Scientist: The target is a DUF1508 domain-containing protein from Gammaproteobacteria, and the site spans a helix and nearby loops and strands.

The target sequence is: MSNGKFEIYKGNDNQYWFRLKAVNGENIGKSEGYVAKQSAENGIESVRKNSQSLNNFTIKQSDRDNQWYFNLKSADNGQVILTGSEGYASKQGAEIGIESVKTNAPNAPVDDLT

The starting design, a 67-residue minibinder, is: QQQQEDDDRAARAQRLMRLMLEDLAEMRPALLEAARNGGGNDKAARRRMREFRRLLAFFAELAQRQQ

Computed backbone of the complex, before any changes:
Amino acid sequence: MSNGKFEIYKGNDNQYWFRLKAVNGENIGKSEGYVAKQSAENGIESVRKNSQSLNNFTIKQSDRDNQWYFNLKSADNGQVILTGSEGYASKQGAEIGIESVKTNAPNAPVDDLT
Amino acid sequence: QQQQEDDDRAARAQRLMRLMLEDLAEMRPALLEAARNGGGNDKAARRRMREFRRLLAFFAELAQRQQ
Repeated sequence: MSNGKFEIYKGNDNQYWFRLKAVNGENIGKSEGYVAKQSAENGIESVRKNSQSLNNFTIKQSDRDNQWYFNLKSADNGQVILTGSEGYASKQGAEIGIESVKTNAPNAPVDDLT
Repeated sequence: QQQQEDDDRAARAQRLMRLMLEDLAEMRPALLEAARNGGGNDKAARRRMREFRRLLAFFAELAQRQQ
């Protein structure tokens, strides 16, 4: 009986990133880079809050690879705060990805890898 | 209140089960090809295997929460 987890890490661009993982270690979603670590931490809290409303999610099929991606936006400013880590073969797969975020994000612990 | 929340929860679970089965059906050809051909060289097959593993994790999480 466990949730997945958020991981905060420092990328090769010297910025702070976070990602959400399922209980089996597979990546569900990822952020963009943040200059300050506190901003990435605030982003994680924003994901917990905003993931509770389906209205904050969108699904698009990418022209680059014809795969389906979900985006989560902040209701406060409209910025994308989490995207699917990889594309899905179907829209239904992306919908399941959204449900995984909703299920895991509220209580997933943060693993600080920095 | 409690009955409505229970009915809403059951309807959501049923919808998610249908979505999972439909997604698996969409993945099936790529999964079979990956199994036949040692799929590690095919980028699309590797992506589908990762997607399949994410689906399995979600099934496990859903089953645990249903106790």

How are changes to it judged?

Colleague: Each mutant is compared with the reference, the best design so far. All structures and binding outcomes here are computed predictions, not measurements. The first reference is the starting design, which has no reliable pose on the target.

Scientist: What does L16G/E22R do in the binder's first helix?

Colleague: It is predicted to be neutral. Glycine generally loosens a helix and arginine reverses the charge, but neither design docks convincingly, so there are no contacts to compare.

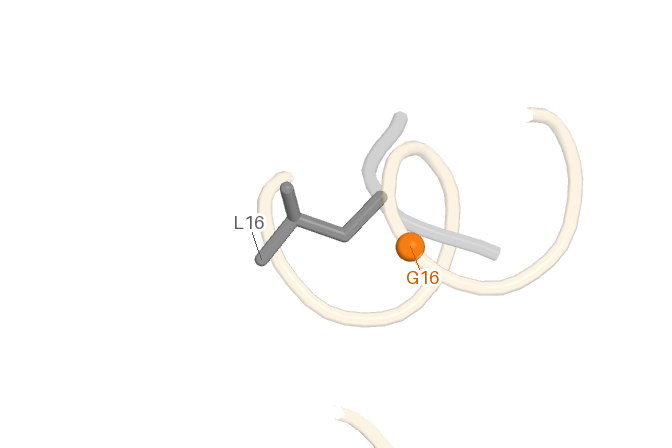
L16G, with the old binder overlaid on the new pose and no target residue near enough to draw; close-ups show old side chains in gray, new ones in orange and target residues in blue. These views use one predicted model apiece and draw its polar contacts as dashes; the text goes by what most predictions agree on, which may be fewer bonds.

Scientist: And Q64N/R65I, near the end of the second helix?

Colleague: That pair is also predicted to be neutral. Shortening an amide and replacing a positive charge with a hydrophobic group leave the pose unresolved.

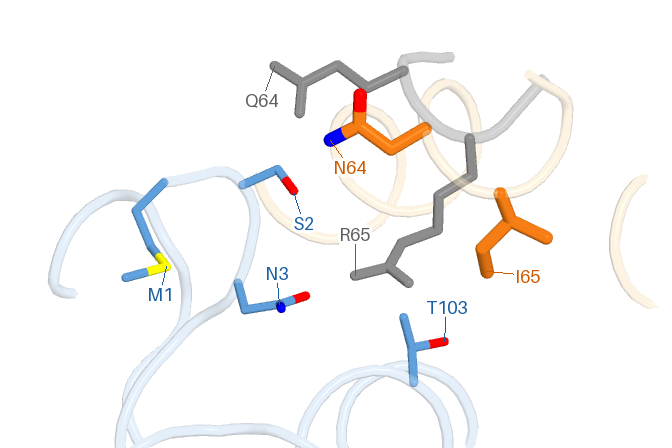
Q64N/R65I with target Met1, Ser2, Asn3 and Thr103.

Scientist: What about D23R/R50E, reversing a charge on each helix?

Colleague: It is expected to hurt. Neither design has a trustworthy pose, and the effects of the two reversals cannot be separated.

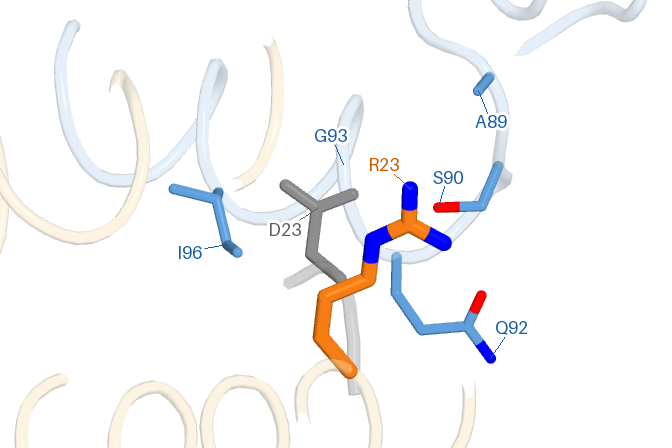
D23R with target Gln92, Gly93 and Ile96.

Scientist: Does R12K, in the first helix, matter?

Colleague: The modelled interface fares about the same. Lysine preserves the positive charge, and the binder's placement stays uncertain.

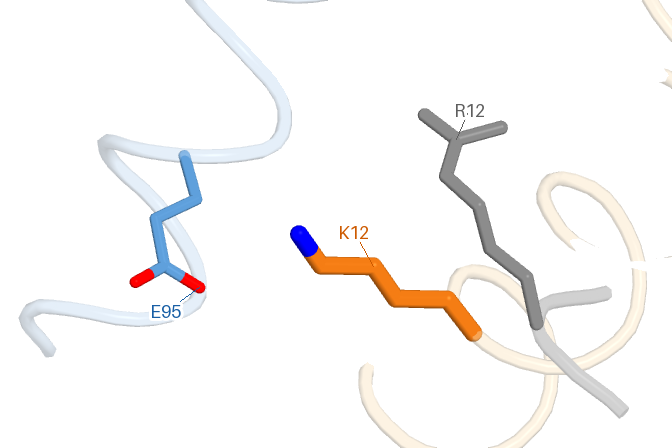
R12K near target Glu95, with the old binder overlaid on the new pose.

Scientist: How does A57T fare in the second helix?

Colleague: It is predicted to be deleterious. Branched threonine may suit the helix less than alanine, but no dependable contacts explain the result.

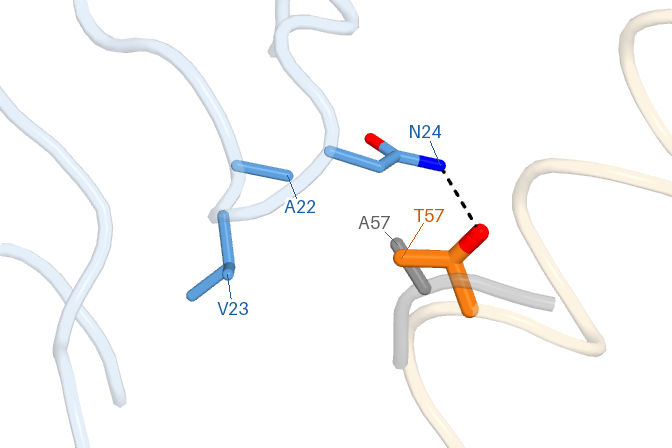
A57T with target Ala22, Val23 and Asn24.

Scientist: What happens with D23E, in the first helix?

Colleague: The modelled interface improves, and this mutant becomes the reference. A credible pose emerges, with binder Glu23 hydrogen-bonding to target Gln92 and resting against Ile96. The charge is unchanged, so the extra methylene probably supplies useful reach to the target's helix.

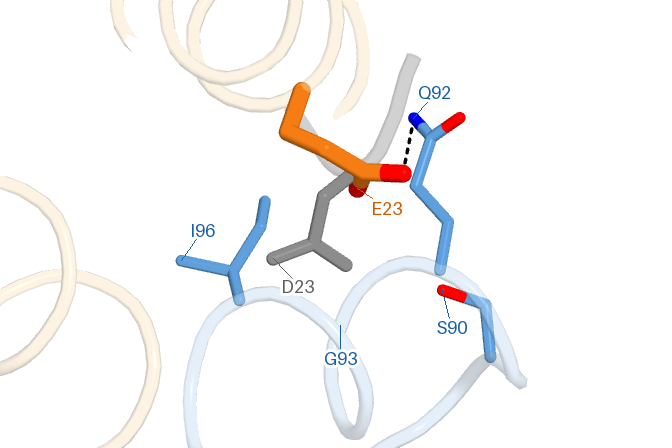
D23E with target Ser90, Gln92, Gly93 and Ile96.

Scientist: With that carried forward, what does E51S do in the second helix?

Colleague: It is expected to hurt. Binder Glu51 lies against target Tyr88 and hydrogen-bonds to the Ala89 backbone. Serine keeps the bond but touches Ala89 instead, perhaps being too short for the ring. Elsewhere, binder Met20 and Glu23 leave target Ile96, although binder Arg15 gains a salt bridge to target Glu99.

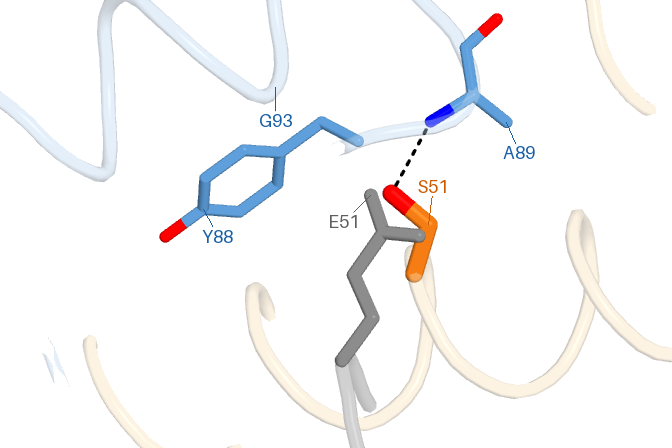
E51S with target Tyr88, Ala89 and Gly93.

Scientist: And P29A/E61Q, with a change in each helix?

Colleague: This pair is predicted to be beneficial and joins the reference. Binder Gln61 keeps glutamate's hydrogen bond to target Asn104 and adds another to the Ser2 backbone, plausibly because an amide can donate as well as accept. Binder position 29 makes no lasting contact either way, though removing proline may steady the first helix. Either change could be responsible.

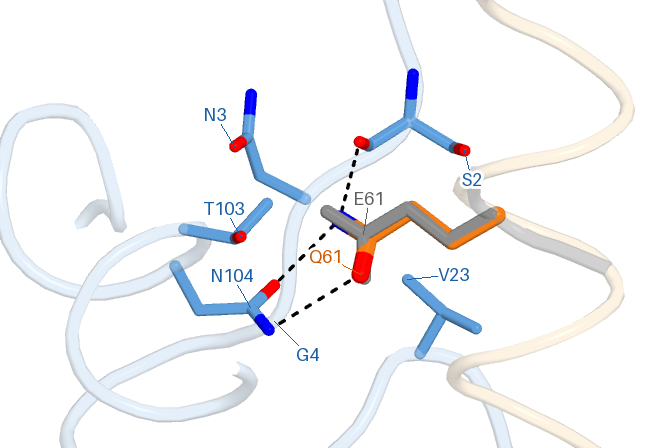
E61Q with target Ser2, Val23 and Asn104.

Scientist: What does L19R do in the first helix?

Colleague: It is predicted to be neutral, so leucine stays. Binder Leu19 leans on target Gln92 and Ile96, whereas arginine forms a salt bridge with target Glu95. Binder Glu23 also loses its bond to Gln92, so gains and losses may cancel.

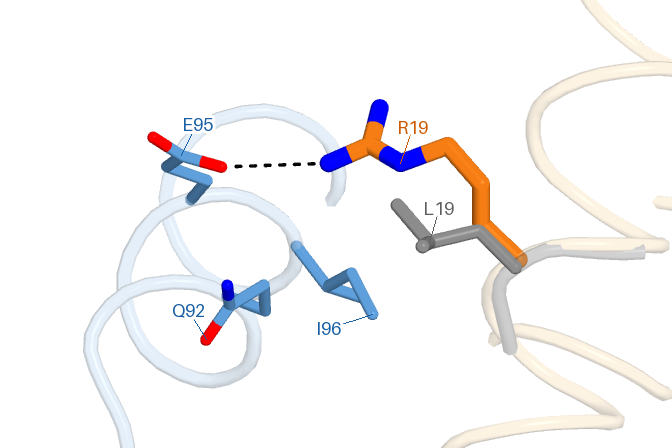
L19R with target Gln92, Glu95 and Ile96.

Scientist: How about L16F/R50K, which involves both helices?

Colleague: The modelled interface deteriorates sharply. Binder Phe16 retains leucine's contact with target Glu99 and adds Ile96. Binder Lys50 keeps the salt bridge to target Glu86 but lacks arginine's packing against Glu26 and Glu86, while binder Glu23 and Arg48 lose hydrogen bonds. The bulky ring, the loss of arginine's flat guanidinium group, or both could be at fault.

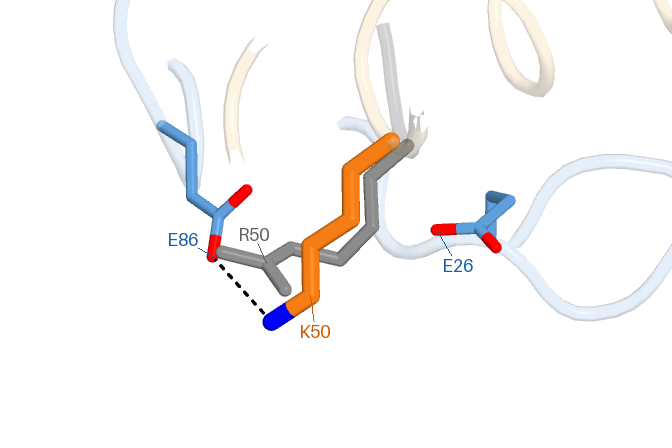
R50K with target Glu26 and Glu86.

Scientist: What comes of F58N/R65N in the second helix?

Colleague: It is expected to hurt badly, and no reliable pose survives. Binder Phe58 normally nestles against Ile96, Glu99, Ser100 and Thr103 on the target's helix, while binder Arg65 touches target Met1 and hydrogen-bonds to Asn3. Small, polar asparagine probably cannot replace the ring, though this pair doesn't isolate that effect.

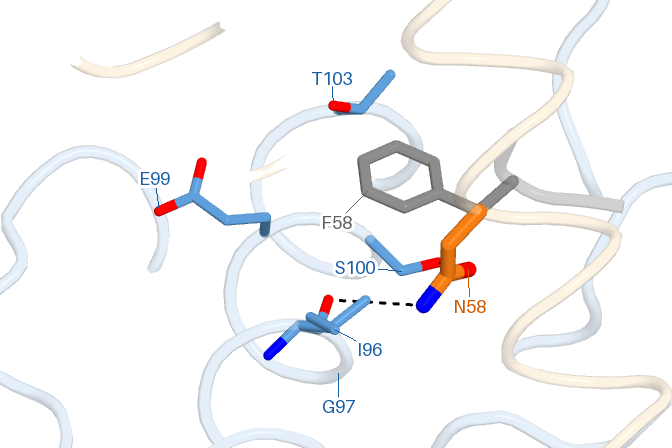
F58N with target Ile96, Glu99, Ser100 and Thr103.

Scientist: And M20T, in the first helix?

Colleague: That is predicted to be deleterious. Binder Met20 sits against target Ile96, which threonine only grazes, and binder Phe58 slips off target Thr103 amid other shifts. A long, flexible side chain seems to fit this hydrophobic spot better.

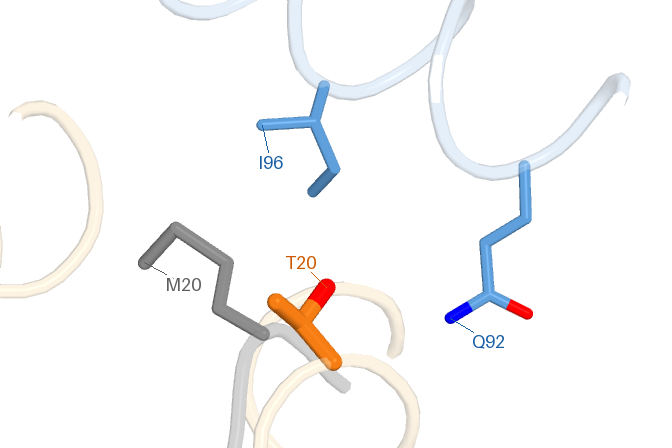
M20T with target Gln92 and Ile96.

Scientist: What does R54L do in the second helix?

Colleague: The modelled interface deteriorates severely. Binder Arg54 lies against target Glu26 and Tyr88 and forms a salt bridge with Glu86. Leucine offers no charge to this acidic patch, and the pose becomes uncertain.

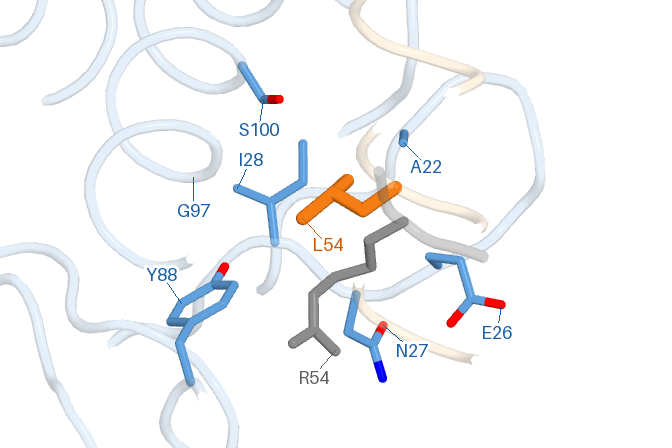
R54L with target Glu26, Ile28 and Tyr88.

Scientist: And R54M, with an unbranched side chain?

Colleague: It too is predicted to be strongly deleterious, with no convincing pose. Methionine resembles arginine's stalk but cannot form the salt bridge to target Glu86. Together, these mutants suggest that the charged tip matters.

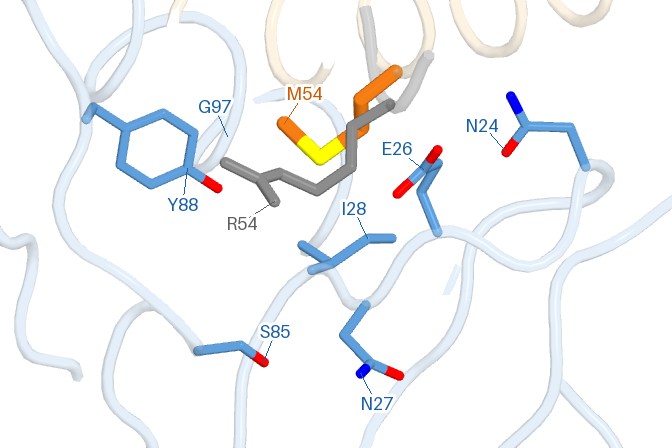
R54M with target Glu26, Ile28 and Tyr88.

Scientist: What about A13L, in the first helix?

Colleague: It is expected to help and enters the reference. The contacts don't explain why: neither side chain touches the target consistently, and binder Arg65 loses its hydrogen bond to target Asn3.

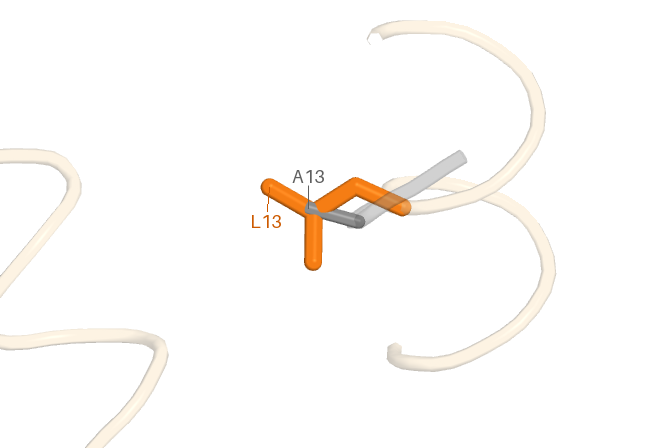
A13L, with no target residue near enough to draw.

Scientist: How does D7P/F58V compare?

Colleague: It is predicted to be highly deleterious. Where binder Phe58 spans target Ile96, Glu99, Ser100 and Thr103, valine reaches only Ser100. Binder position 7 has no persistent contact before or after, but proline could disturb the first helix, so lost packing may be only part of the cause.

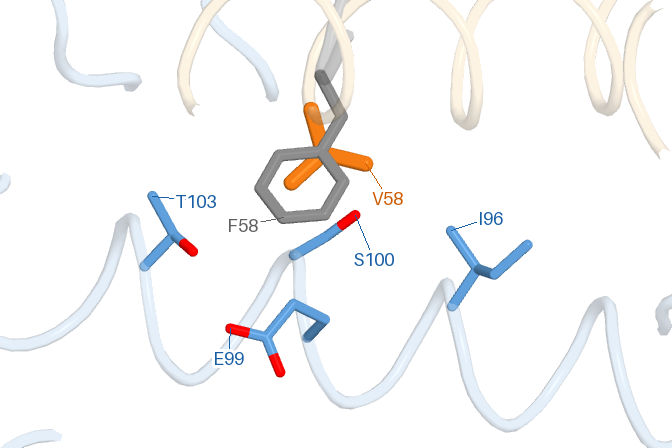
F58V with target Ile96, Glu99, Ser100 and Thr103.

Scientist: What happens with E51Q, which swaps an acid for its amide?

Colleague: The modelled interface deteriorates greatly. Binder Gln51 keeps the contacts with target Tyr88 and Ala89, adding hydrogen bonds to Gln67 and the Gly87 backbone. However, binder Arg48 loses hold of target Gln67 and Ala89, and binder Glu23 loses its bond to target Gln92. The new bonds may displace a better arrangement.

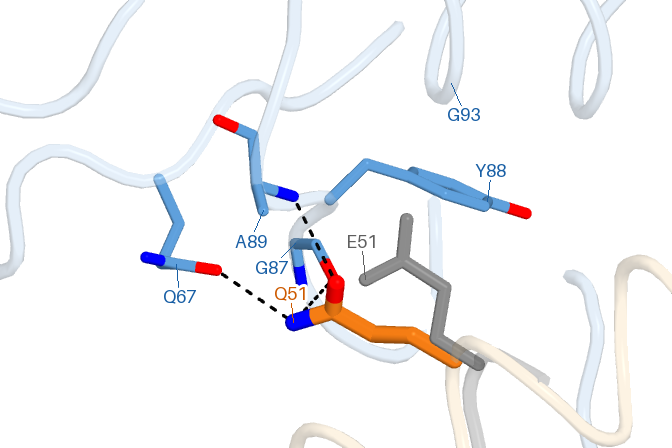
E51Q with target Gln67, Gly87, Tyr88 and Ala89.

Scientist: And D6S/M20T, both in the first helix?

Colleague: The pair is expected to hurt. Binder position 6 makes no stable contact either way, and this time Thr20 does sit against target Ile96, as methionine does. Binder Arg9 and Arg12 gain salt bridges to target Glu99, but binder Leu16 leaves that residue and binder Glu23 loses its bond to target Gln92. Threonine may reach Ile96 only by shifting the helix.

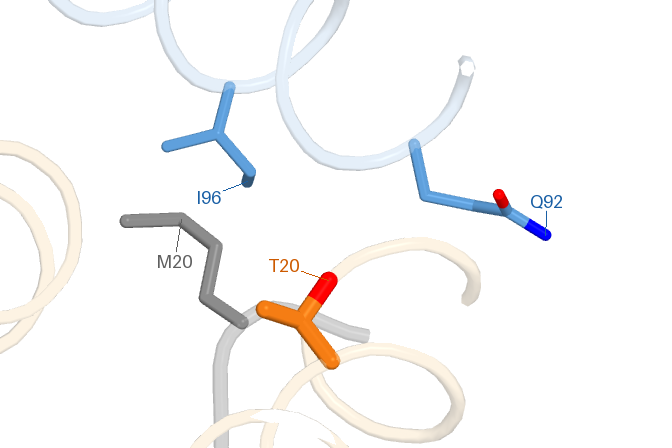
M20T near target Gln92 and Ile96, with the old binder overlaid on the new pose.

Scientist: What does E51Q/L55V do in the second helix?

Colleague: It is predicted to be deleterious, though less so than E51Q alone. Binder Gln51 bonds as in that mutant, and binder Arg48 and Glu23 suffer the same losses. Binder Val55 retains leucine's contact with target Ile96, while binder Arg47 gains contacts with target Asp65, Gln67 and Tyr69, which may soften the damage.

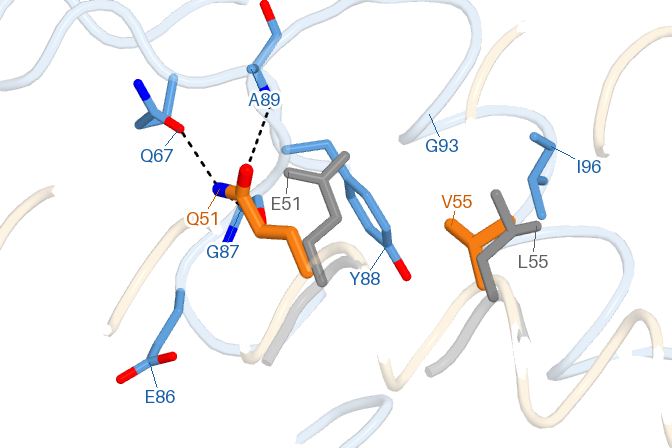
E51Q/L55V with target Gln67, Tyr88, Ala89 and Ile96.

Scientist: Which design is best overall?

Colleague: The one carrying A13L/D23E/P29A/E61Q. Its modelled interface improves greatly on the start and is predicted with confidence.

Its sequence is: QQQQEDDDRAARLQRLMRLMLEELAEMRAALLEAARNGGGNDKAARRRMREFRRLLAFFAQLAQRQQ

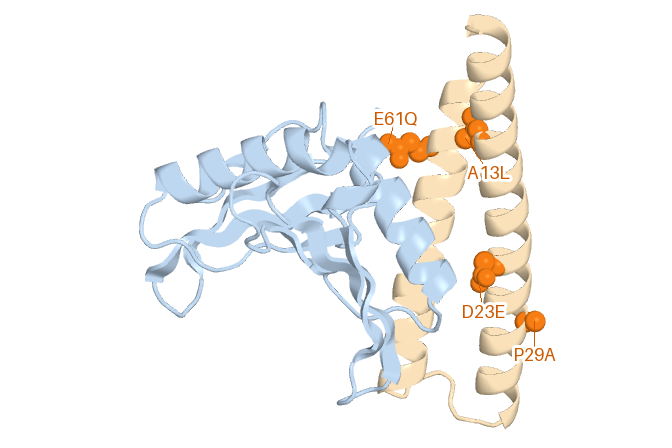
The final complex, with the target in pale blue, the binder in pale orange and side chains that differ from the start as orange spheres.

Scientist: So what does this target want from a binder?

Colleague: The predictions favor hydrophobic cover for the target's helix around Ile96, supplied by the binder's aromatic Phe58, long Met20 and aliphatic Leu55, with Leu16 and Leu19 alongside. They also favor arginines at binder positions 50, 53 and 54, facing the acidic patch of target Glu26 and Glu86.

Polar contacts complete the modelled fit. Binder Glu23 reaches target Gln92, binder Gln61 bonds to target Ser2 and Asn104, and binder Arg48 and Glu51 hold the target loop from Gly87 to Ala89. Away from the contacts, the favored binder has Leu13 and Ala29.

In the binder, the predictions argue against hydrophobic replacements for Arg54, serine or glutamine at 51, threonine at 20 and, judging from paired changes, small side chains at 58. Extra hydrogen bonds or salt bridges are not expected to help when they come at the cost of the surrounding fit.